# Mutating an antibody Fv against a high-potential iron-sulfur protein

The target is a high-potential iron-sulfur protein from Pseudomonadota: MNNINRRNFFKISAGAVIGMTVGGVSLRAFAAEPVKLDDPLAAAMKYTHKSEKADQKCANCNLIQGEDGQEWRPCAIFPGKLVAAEGWCSAWVKKV

The starting Fv, numbered sequentially along each chain: VH: DVQLKQSGPGLVQPSQSLSITCTVSGFSLKKYLIHWVRQSPGKGLEWLGVIFPNGQTLYNAAFISRLTISKDNSKSQVFFKMNSLQANDTGIYYCGRMYYIGSLDYWGQGTSVTVSS VL: DIQMTQTTSSLSASLGDRVTISCRASQDIGRFLNWYQQKPDGTVKLLIYYASKLYSGVPSRFSGSGSGTDYSLTISNLEQEDIATYFCQQGSSYPLTFGGGTKLEIK

Backbone model:
Amino acid sequence: MNNINRRNFFKISAGAVIGMTVGGVSLRAFAAEPVKLDDPLAAAMKYTHKSEKADQKCANCNLIQGEDGQEWRPCAIFPGKLVAAEGWCSAWVKKV
Amino acid sequence: DVQLKQSGPGLVQPSQSLSITCTVSGFSLKKYLIHWVRQSPGKGLEWLGVIFPNGQTLYNAAFISRLTISKDNSKSQVFFKMNSLQANDTGIYYCGRMYYIGSLDYWGQGTSVTVSS
Amino acid sequence: DIQMTQTTSSLSASLGDRVTISCRASQDIGRFLNWYQQKPDGTVKLLIYYASKLYSGVPSRFSGSGSGTDYSLTISNLEQEDIATYFCQQGSSYPLTFGGGTKLEIK
């Protein structure tokens, strides 16, 4: 029933790291807030938290940073912010 | 080998334009952001702007009225043009490749620019 | 805009010393703090990113620490090649901004 991302984390403070670990060392790679959709750069890049494209998302973009598998990750476009791994923006470029 | 090579030094007369070409090798401009930074005696290191892989740009507000950054991906070149130079624009101008989260891992050798009074 | 302050503009130390260079941000930058070395010839190299992560190929005698608004770069076992100016830079938001630099000399 409970998805830890949907039920247990309804309050995310500024600077809090969004992520989970599975039996590893500390996985808090970066402390940051999610990028806001009304951020002027996000709007200019048509950023969205949920991609409408079948094969393009932040998780498979060359500009994605941080650890694979995390729901929220840093992106080279948005310094100091996190993008949704399932998100998209107009600067999307296939990961090599 | 990753390298950024900048066009030669510039002696620029007041109110004229500065043009610098940053030629990159060892990586693709379709995959990386290129930033421009200058260093001057009066203000130290100043970020000037960035060009994204898709060709969009973002400029420091203080320079947006006179600065244009563009590129030619097929030639691996980024172009920097700044108009209406004044004496306080004297300094060293760098291009740099973005690494992780707002850091620049490879810098060009710098272009020394002197604006004669 | 986020102002970055390095209050020590120059520092003199002996070979083998441990030195610490401080950097303060005008607001919380979430550890998005980078350190650069600029050699006298103008060559700039990334040393540390995200406050404490060592860039590839940088000697392990360099380390970074800090959080919030206060950050530092530490150089242990100082060597002649470490003569340079050291800059901090915040990568938390545009415009990217730099500290004023700390020039390190070996006496």

All structures here are modeled, so every effect on binding is a prediction rather than a measurement.

1. We start with H:Y100E, in CDR-H3 (H: and L: mark the heavy and light chains; unprefixed residues are the target's). The tyrosine lies against F30 and Q65. With glutamate in place, predicted binding is about the same. The Fv shifts, keeping Q65 and losing F30, so that aromatic contact seems dispensable. The starting design remains the parent.

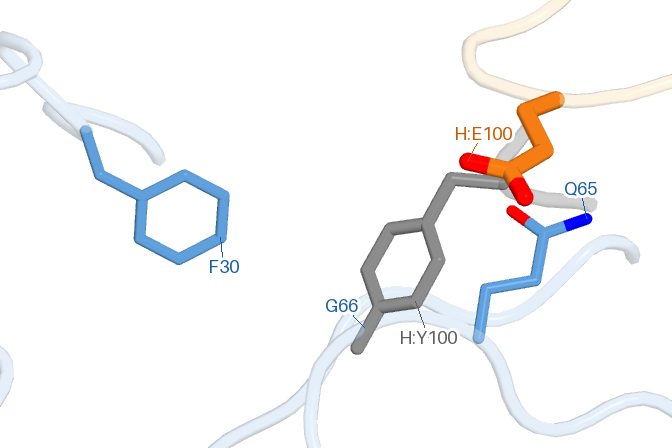
H:Y100E near F30, Q65 and G66, with the old side chain gray, the new one orange and target residues blue. Here and below, any dashes link polar atoms that lie close in one sampled model; the text goes by what most predictions agree on, which may be fewer bonds.

2. H:L33M changes a CDR-H1 leucine that rests on A76. For this variant, the modeled strength of binding persists. Methionine also reaches L63 and I77 as the Fv resettles, but its flexibility may offset the extra burial. The parent stays.

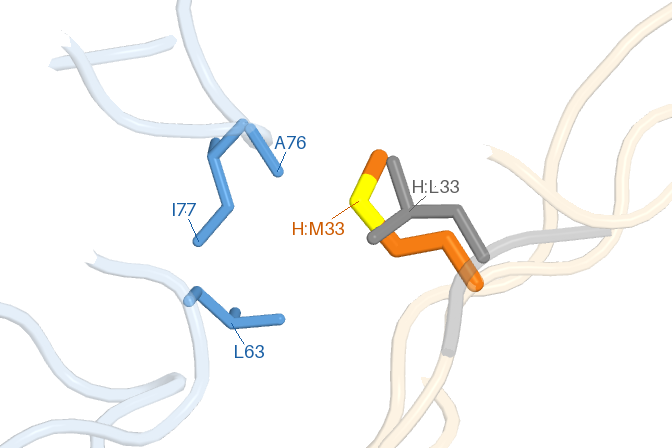
H:L33M with L63, A76 and I77.

3. H:Y100N+L:G30Y+L:Y94S alters the tyrosine on F30 and Q65, a CDR-L1 glycine grazing A31, and a CDR-L3 tyrosine covering L41 and P79. Binding drops sharply, per the model, and the variant is discarded. No reliable docking emerges. Uncovering L41 and P79 or replacing a flexible glycine could each be costly, but we cannot separate the mutations.

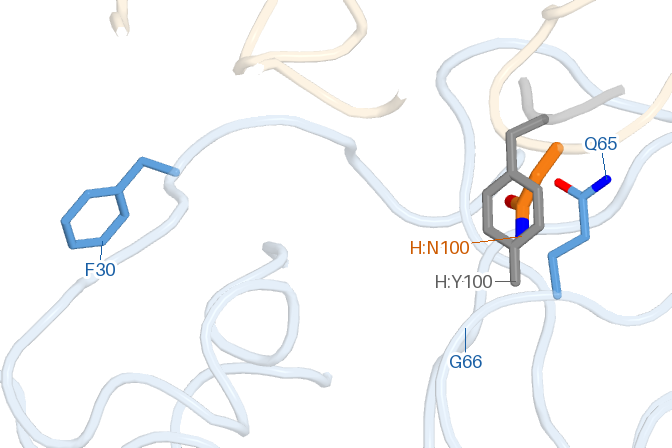
H:Y100N with F30, Q65 and G66.

4. H:F52Y adds a hydroxyl to the CDR-H2 ring seated on L41, M45 and I77. The modeled binder appears to hold the target less tightly, so phenylalanine stays. Tyrosine hydrogen-bonds to the I77 backbone and keeps M45, but leaves L41. Satisfying the hydroxyl probably draws the ring out of its best hydrophobic fit.

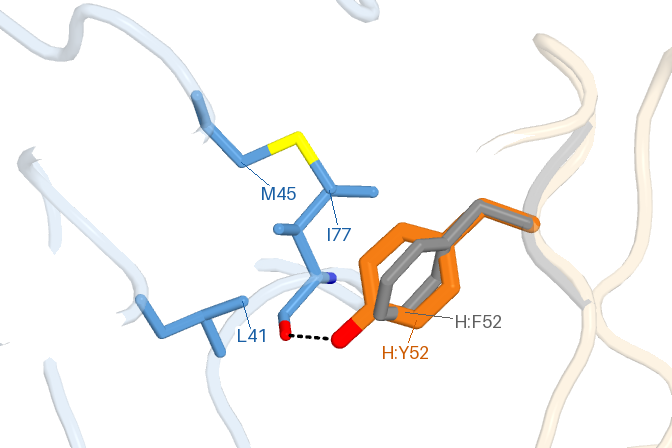
H:F52Y with L41, M45 and I77, the old binder overlaid on the new pose.

5. Next door, H:P53L replaces a proline touching L63. With leucine in place, the binder is expected to bind worse, and the parent stands. Leucine keeps L63 and adds V93, but the Fv moves. Proline's compactness or its restraint on the loop likely matters more than the added contact.

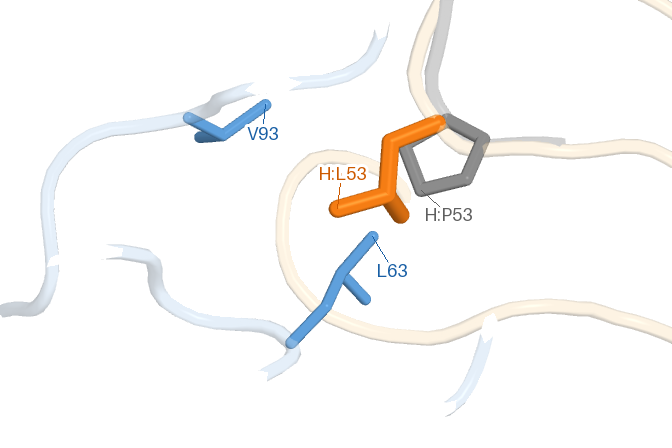
H:P53L with L63 and V93.

6. H:K31Y, in CDR-H1, replaces a lysine that lies along N62 and V93 and hydrogen-bonds to N62 through its backbone. Predicted binding strength grows, and this becomes the parent. The backbone bond survives, the ring spreads over V93, K94 and V96, and H:L33 picks up L63. An aromatic face probably suits these valines better, and it removes a positive charge near K94.

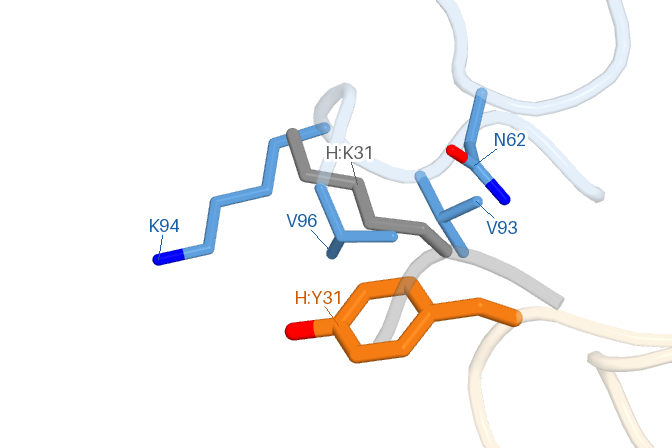
H:K31Y with N62, V93, K94 and V96.

7. H:Y99H+L:Y50F+L:P95M changes a CDR-H3 residue whose backbone bonds to Q65, a CDR-L2 tyrosine against F30, and a CDR-L3 proline with no lasting target contact. Computed binding falls steeply, and none of these is kept. The Q65 bond holds and H:I101 gains P79, but L:F50 loses F30, H:L33 loses A76, and L:M95 stays clear of the target. Losing the proline may reshape CDR-L3, though no variant tests that alone.

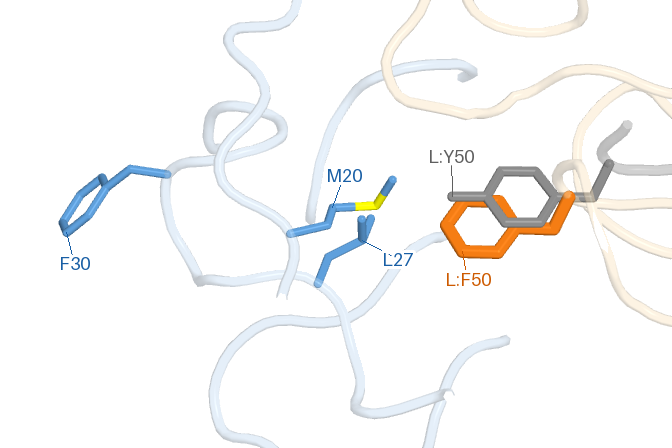
L:Y50F with M20, L27 and F30.

8. H:K30D reverses the charge of a CDR-H1 residue that only brushes V93. The variant appears to bind just as tightly in the model, leaving the parent unchanged. Aspartate is equally peripheral, which likely explains why charge matters little here.

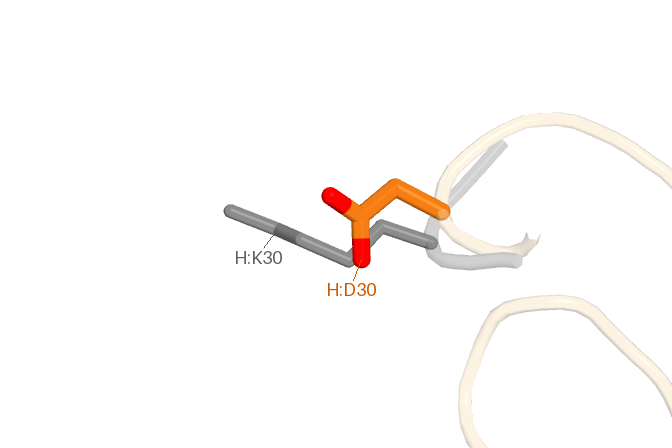
H:K30D, with no target residue close enough to draw.

9. H:L33S+L:D28I+L:S92H replaces the leucine on L63 and A76, a CDR-L1 aspartate with no firm contact, and a CDR-L3 serine skimming P79 and G80. With these in place, predicted binding is far worse, and we keep the parent. L:H92 meets G80 and forms a main-chain hydrogen bond with it, but H:S33 and L:I28 make no stable contact and L:Y50 leaves F30. Lost hydrophobic bulk at H:33 is a plausible but unproven cause.

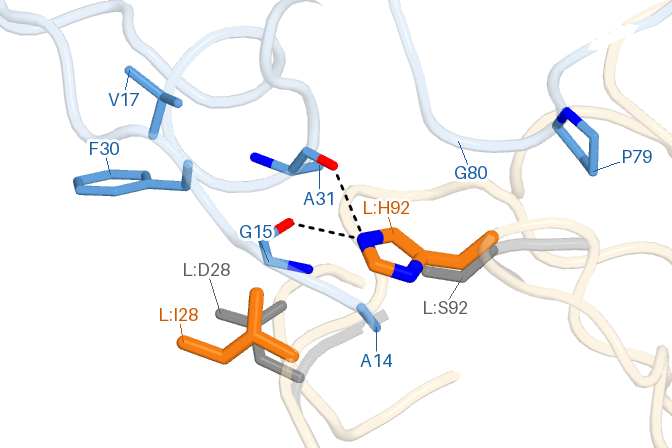
L:S92H and L:D28I, with target residues including F30, A31, P79 and G80.

10. H:P53W returns to the proline on L63. Modeled binding strength shrinks drastically, so proline stays. The model finds no convincing placement for the Fv. Taken with leucine, this suggests a site that tolerates added bulk, or loss of proline's rigidity, poorly.

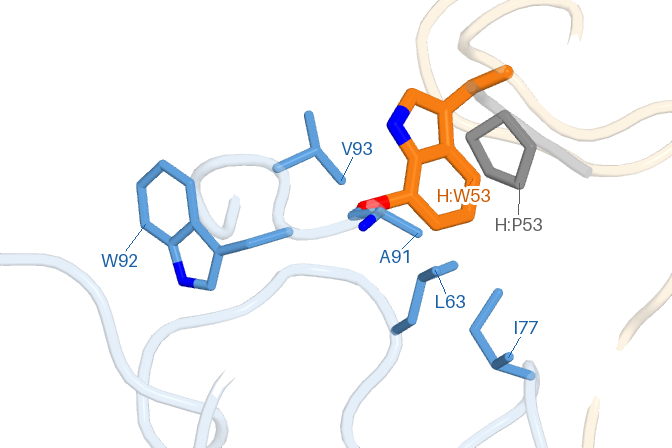
H:P53W with L63, I77, A91, W92 and V93.

11. L:R31Q neutralizes a CDR-L1 arginine that has no persistent target contact. Binding holds steady, per the model, and the mutation is not adopted. The Fv adjusts, but glutamine does not engage either, so the position seems to contribute little.

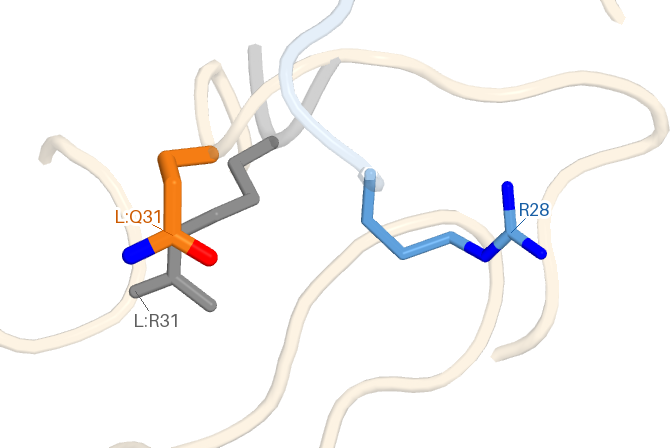
L:R31Q near R28.

12. H:I101L+L:F32Y+L:S92F changes a CDR-H3 isoleucine whose backbone bonds to Q65, the CDR-L1 ring on F30, A32 and G80, and the serine near P79 and G80. The modeled binder appears to bind more tightly, and all three carry forward. In the adjusted pose, H:L101 keeps the Q65 bond and contacts P74, L:Y32 retains only G80, and L:F92 lightly touches A31, P79 and G80. A better fit at P74 may help, but the contacts do not single out a cause.

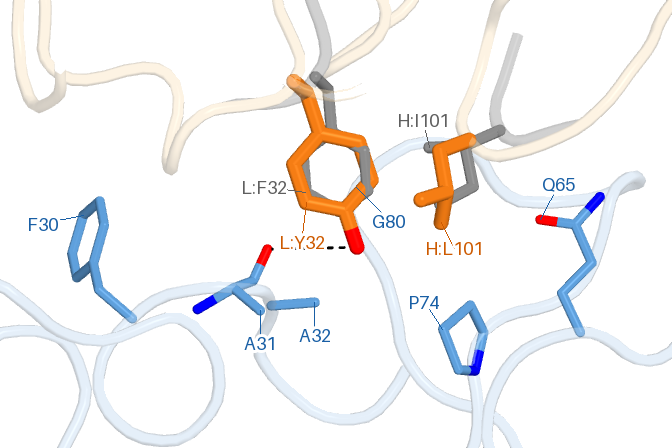
L:F32Y and H:I101L with F30, A31, A32, Q65, P74 and G80.

13. L:Y32N swaps the new tyrosine, lying over G80, for a small amide. With asparagine in place, the binder is predicted to bind worse, so tyrosine stays. Asparagine scarcely reaches G80 and the Fv shifts. Glycine leaves its backbone exposed, and a broad ring probably covers that flat surface better.

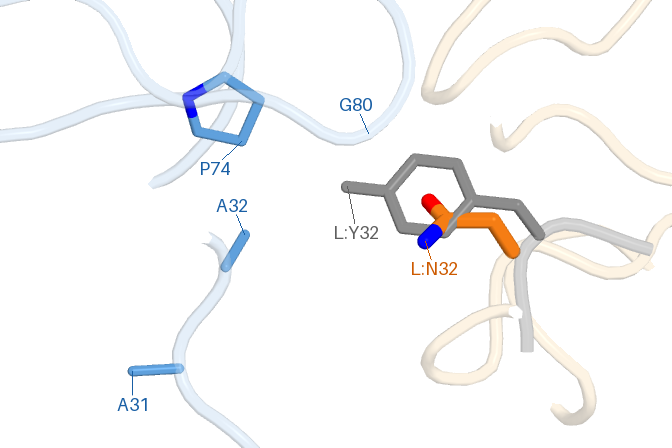
L:Y32N with A31, A32, P74 and G80.

14. H:N54I+L:D28W+L:G91H changes a CDR-H2 asparagine that bonds to S90 and touches A91, the unengaged CDR-L1 aspartate, and a CDR-L3 glycine just reaching P79 and G80. Computed binding strength is about unchanged, as is the parent. L:W28 finds A29 and F30, L:H91 contacts P79 and bonds backbone to backbone with G80, H:L58 meets L41, and L:Y94 bonds to the I77 backbone. Meanwhile H:I54 keeps only A91, H:Y31 loses contact with N62, H:L33 with A76, and H:Q56 loses its bond to A44. The gains and losses may simply cancel.

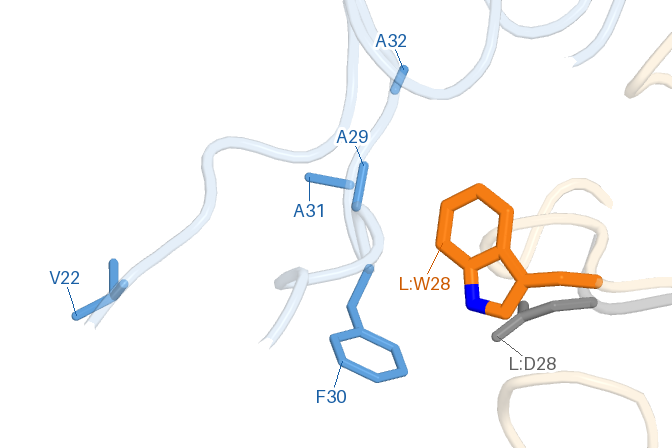
L:D28W with V22, A29, F30, A31 and A32.

15. H:M98D puts an acid in place of the CDR-H3 methionine resting on A76. Binding rises, per the model, giving a new parent. Aspartate itself only grazes Q65 and A76, and H:Y99 loses its bond to Q65. However, H:Y100 now hydrogen-bonds to the G66 backbone, H:N54 to the S90 backbone, and H:Q56 to S90. The benefit looks indirect, with the shorter side chain perhaps letting the heavy-chain loops reseat.

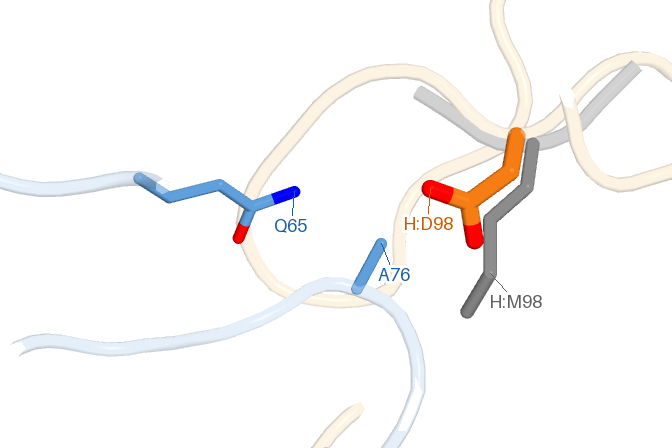
H:M98D with Q65 and A76.

16. L:Y94W enlarges the ring that covers L41 and P79 and bonds to the I77 backbone. In the model, this variant appears to bind just as tightly, and tyrosine is retained. Tryptophan keeps P79 and the I77 bond but gives up L41. Either aromatic hydrogen-bond donor seems adequate.

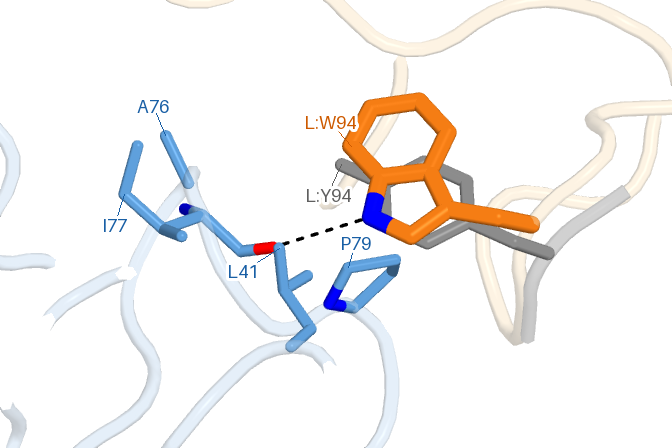
L:Y94W with L41, A76, I77 and P79.

17. H:N54Y replaces the asparagine that touches A91 and bonds to the S90 backbone. With tyrosine in place, predicted binding is much the same, so the parent stays. The ring spans S90, A91 and V93 and bonds to the W92 backbone, but the Fv shifts and H:Q56 loses its bonds to A44 and S90. This looks like an even trade.

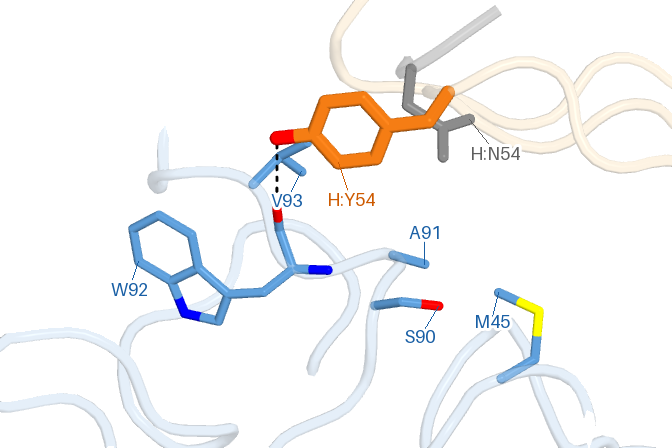
H:N54Y with M45, S90, A91, W92 and V93.

The best design is variant 15, carrying H:K31Y+H:M98D+H:I101L+L:F32Y+L:S92F. Its interface is confidently modeled, and it is predicted to bind far better than the starting Fv.

Its sequence is: VH: DVQLKQSGPGLVQPSQSLSITCTVSGFSLKYYLIHWVRQSPGKGLEWLGVIFPNGQTLYNAAFISRLTISKDNSKSQVFFKMNSLQANDTGIYYCGRDYYLGSLDYWGQGTSVTVSS VL: DIQMTQTTSSLSASLGDRVTISCRASQDIGRYLNWYQQKPDGTVKLLIYYASKLYSGVPSRFSGSGSGTDYSLTISNLEQEDIATYFCQQGFSYPLTFGGGTKLEIK

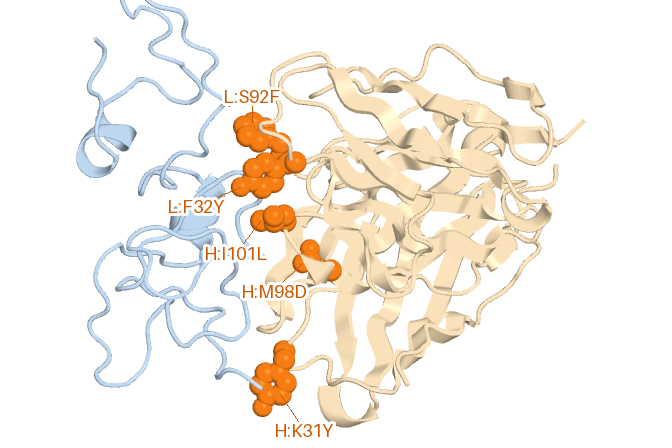
The final complex, target pale blue and binder pale orange, with side chains that differ from the start as orange spheres.

For this target, the predictions favor a hydrophobic center: H:F52 on L41, M45 and I77, H:P53 on L63, and leucine or methionine at H:33 over L63, A76 and I77. Around it they favor aromatic rings, with H:Y31 across V93, K94 and V96, L:Y32 on G80, and tyrosine or tryptophan at L:94, covering P79 and bonding to the I77 backbone. H:L101 on P74 and L:F92 on G80 belong to the best design, though neither is tested alone.

Hydrogen bonds complete the modeled interface, from the H:31 and H:101 backbones to N62 and Q65, from H:Y100 to G66, and from H:N54 and H:Q56 around S90 and A44. At H:98, short, polar aspartate is preferred to methionine, while charge at H:30 and L:31 seems to matter little.

The predictions argue against a hydroxyl on H:F52, bulky replacements for H:P53 and a small amide at L:32. The combinations containing H:L33S, L:Y94S or L:P95M also call for caution, although blame within them is unresolved. Above all, a new contact is not enough, since several variants gain one only to lose another as the Fv moves.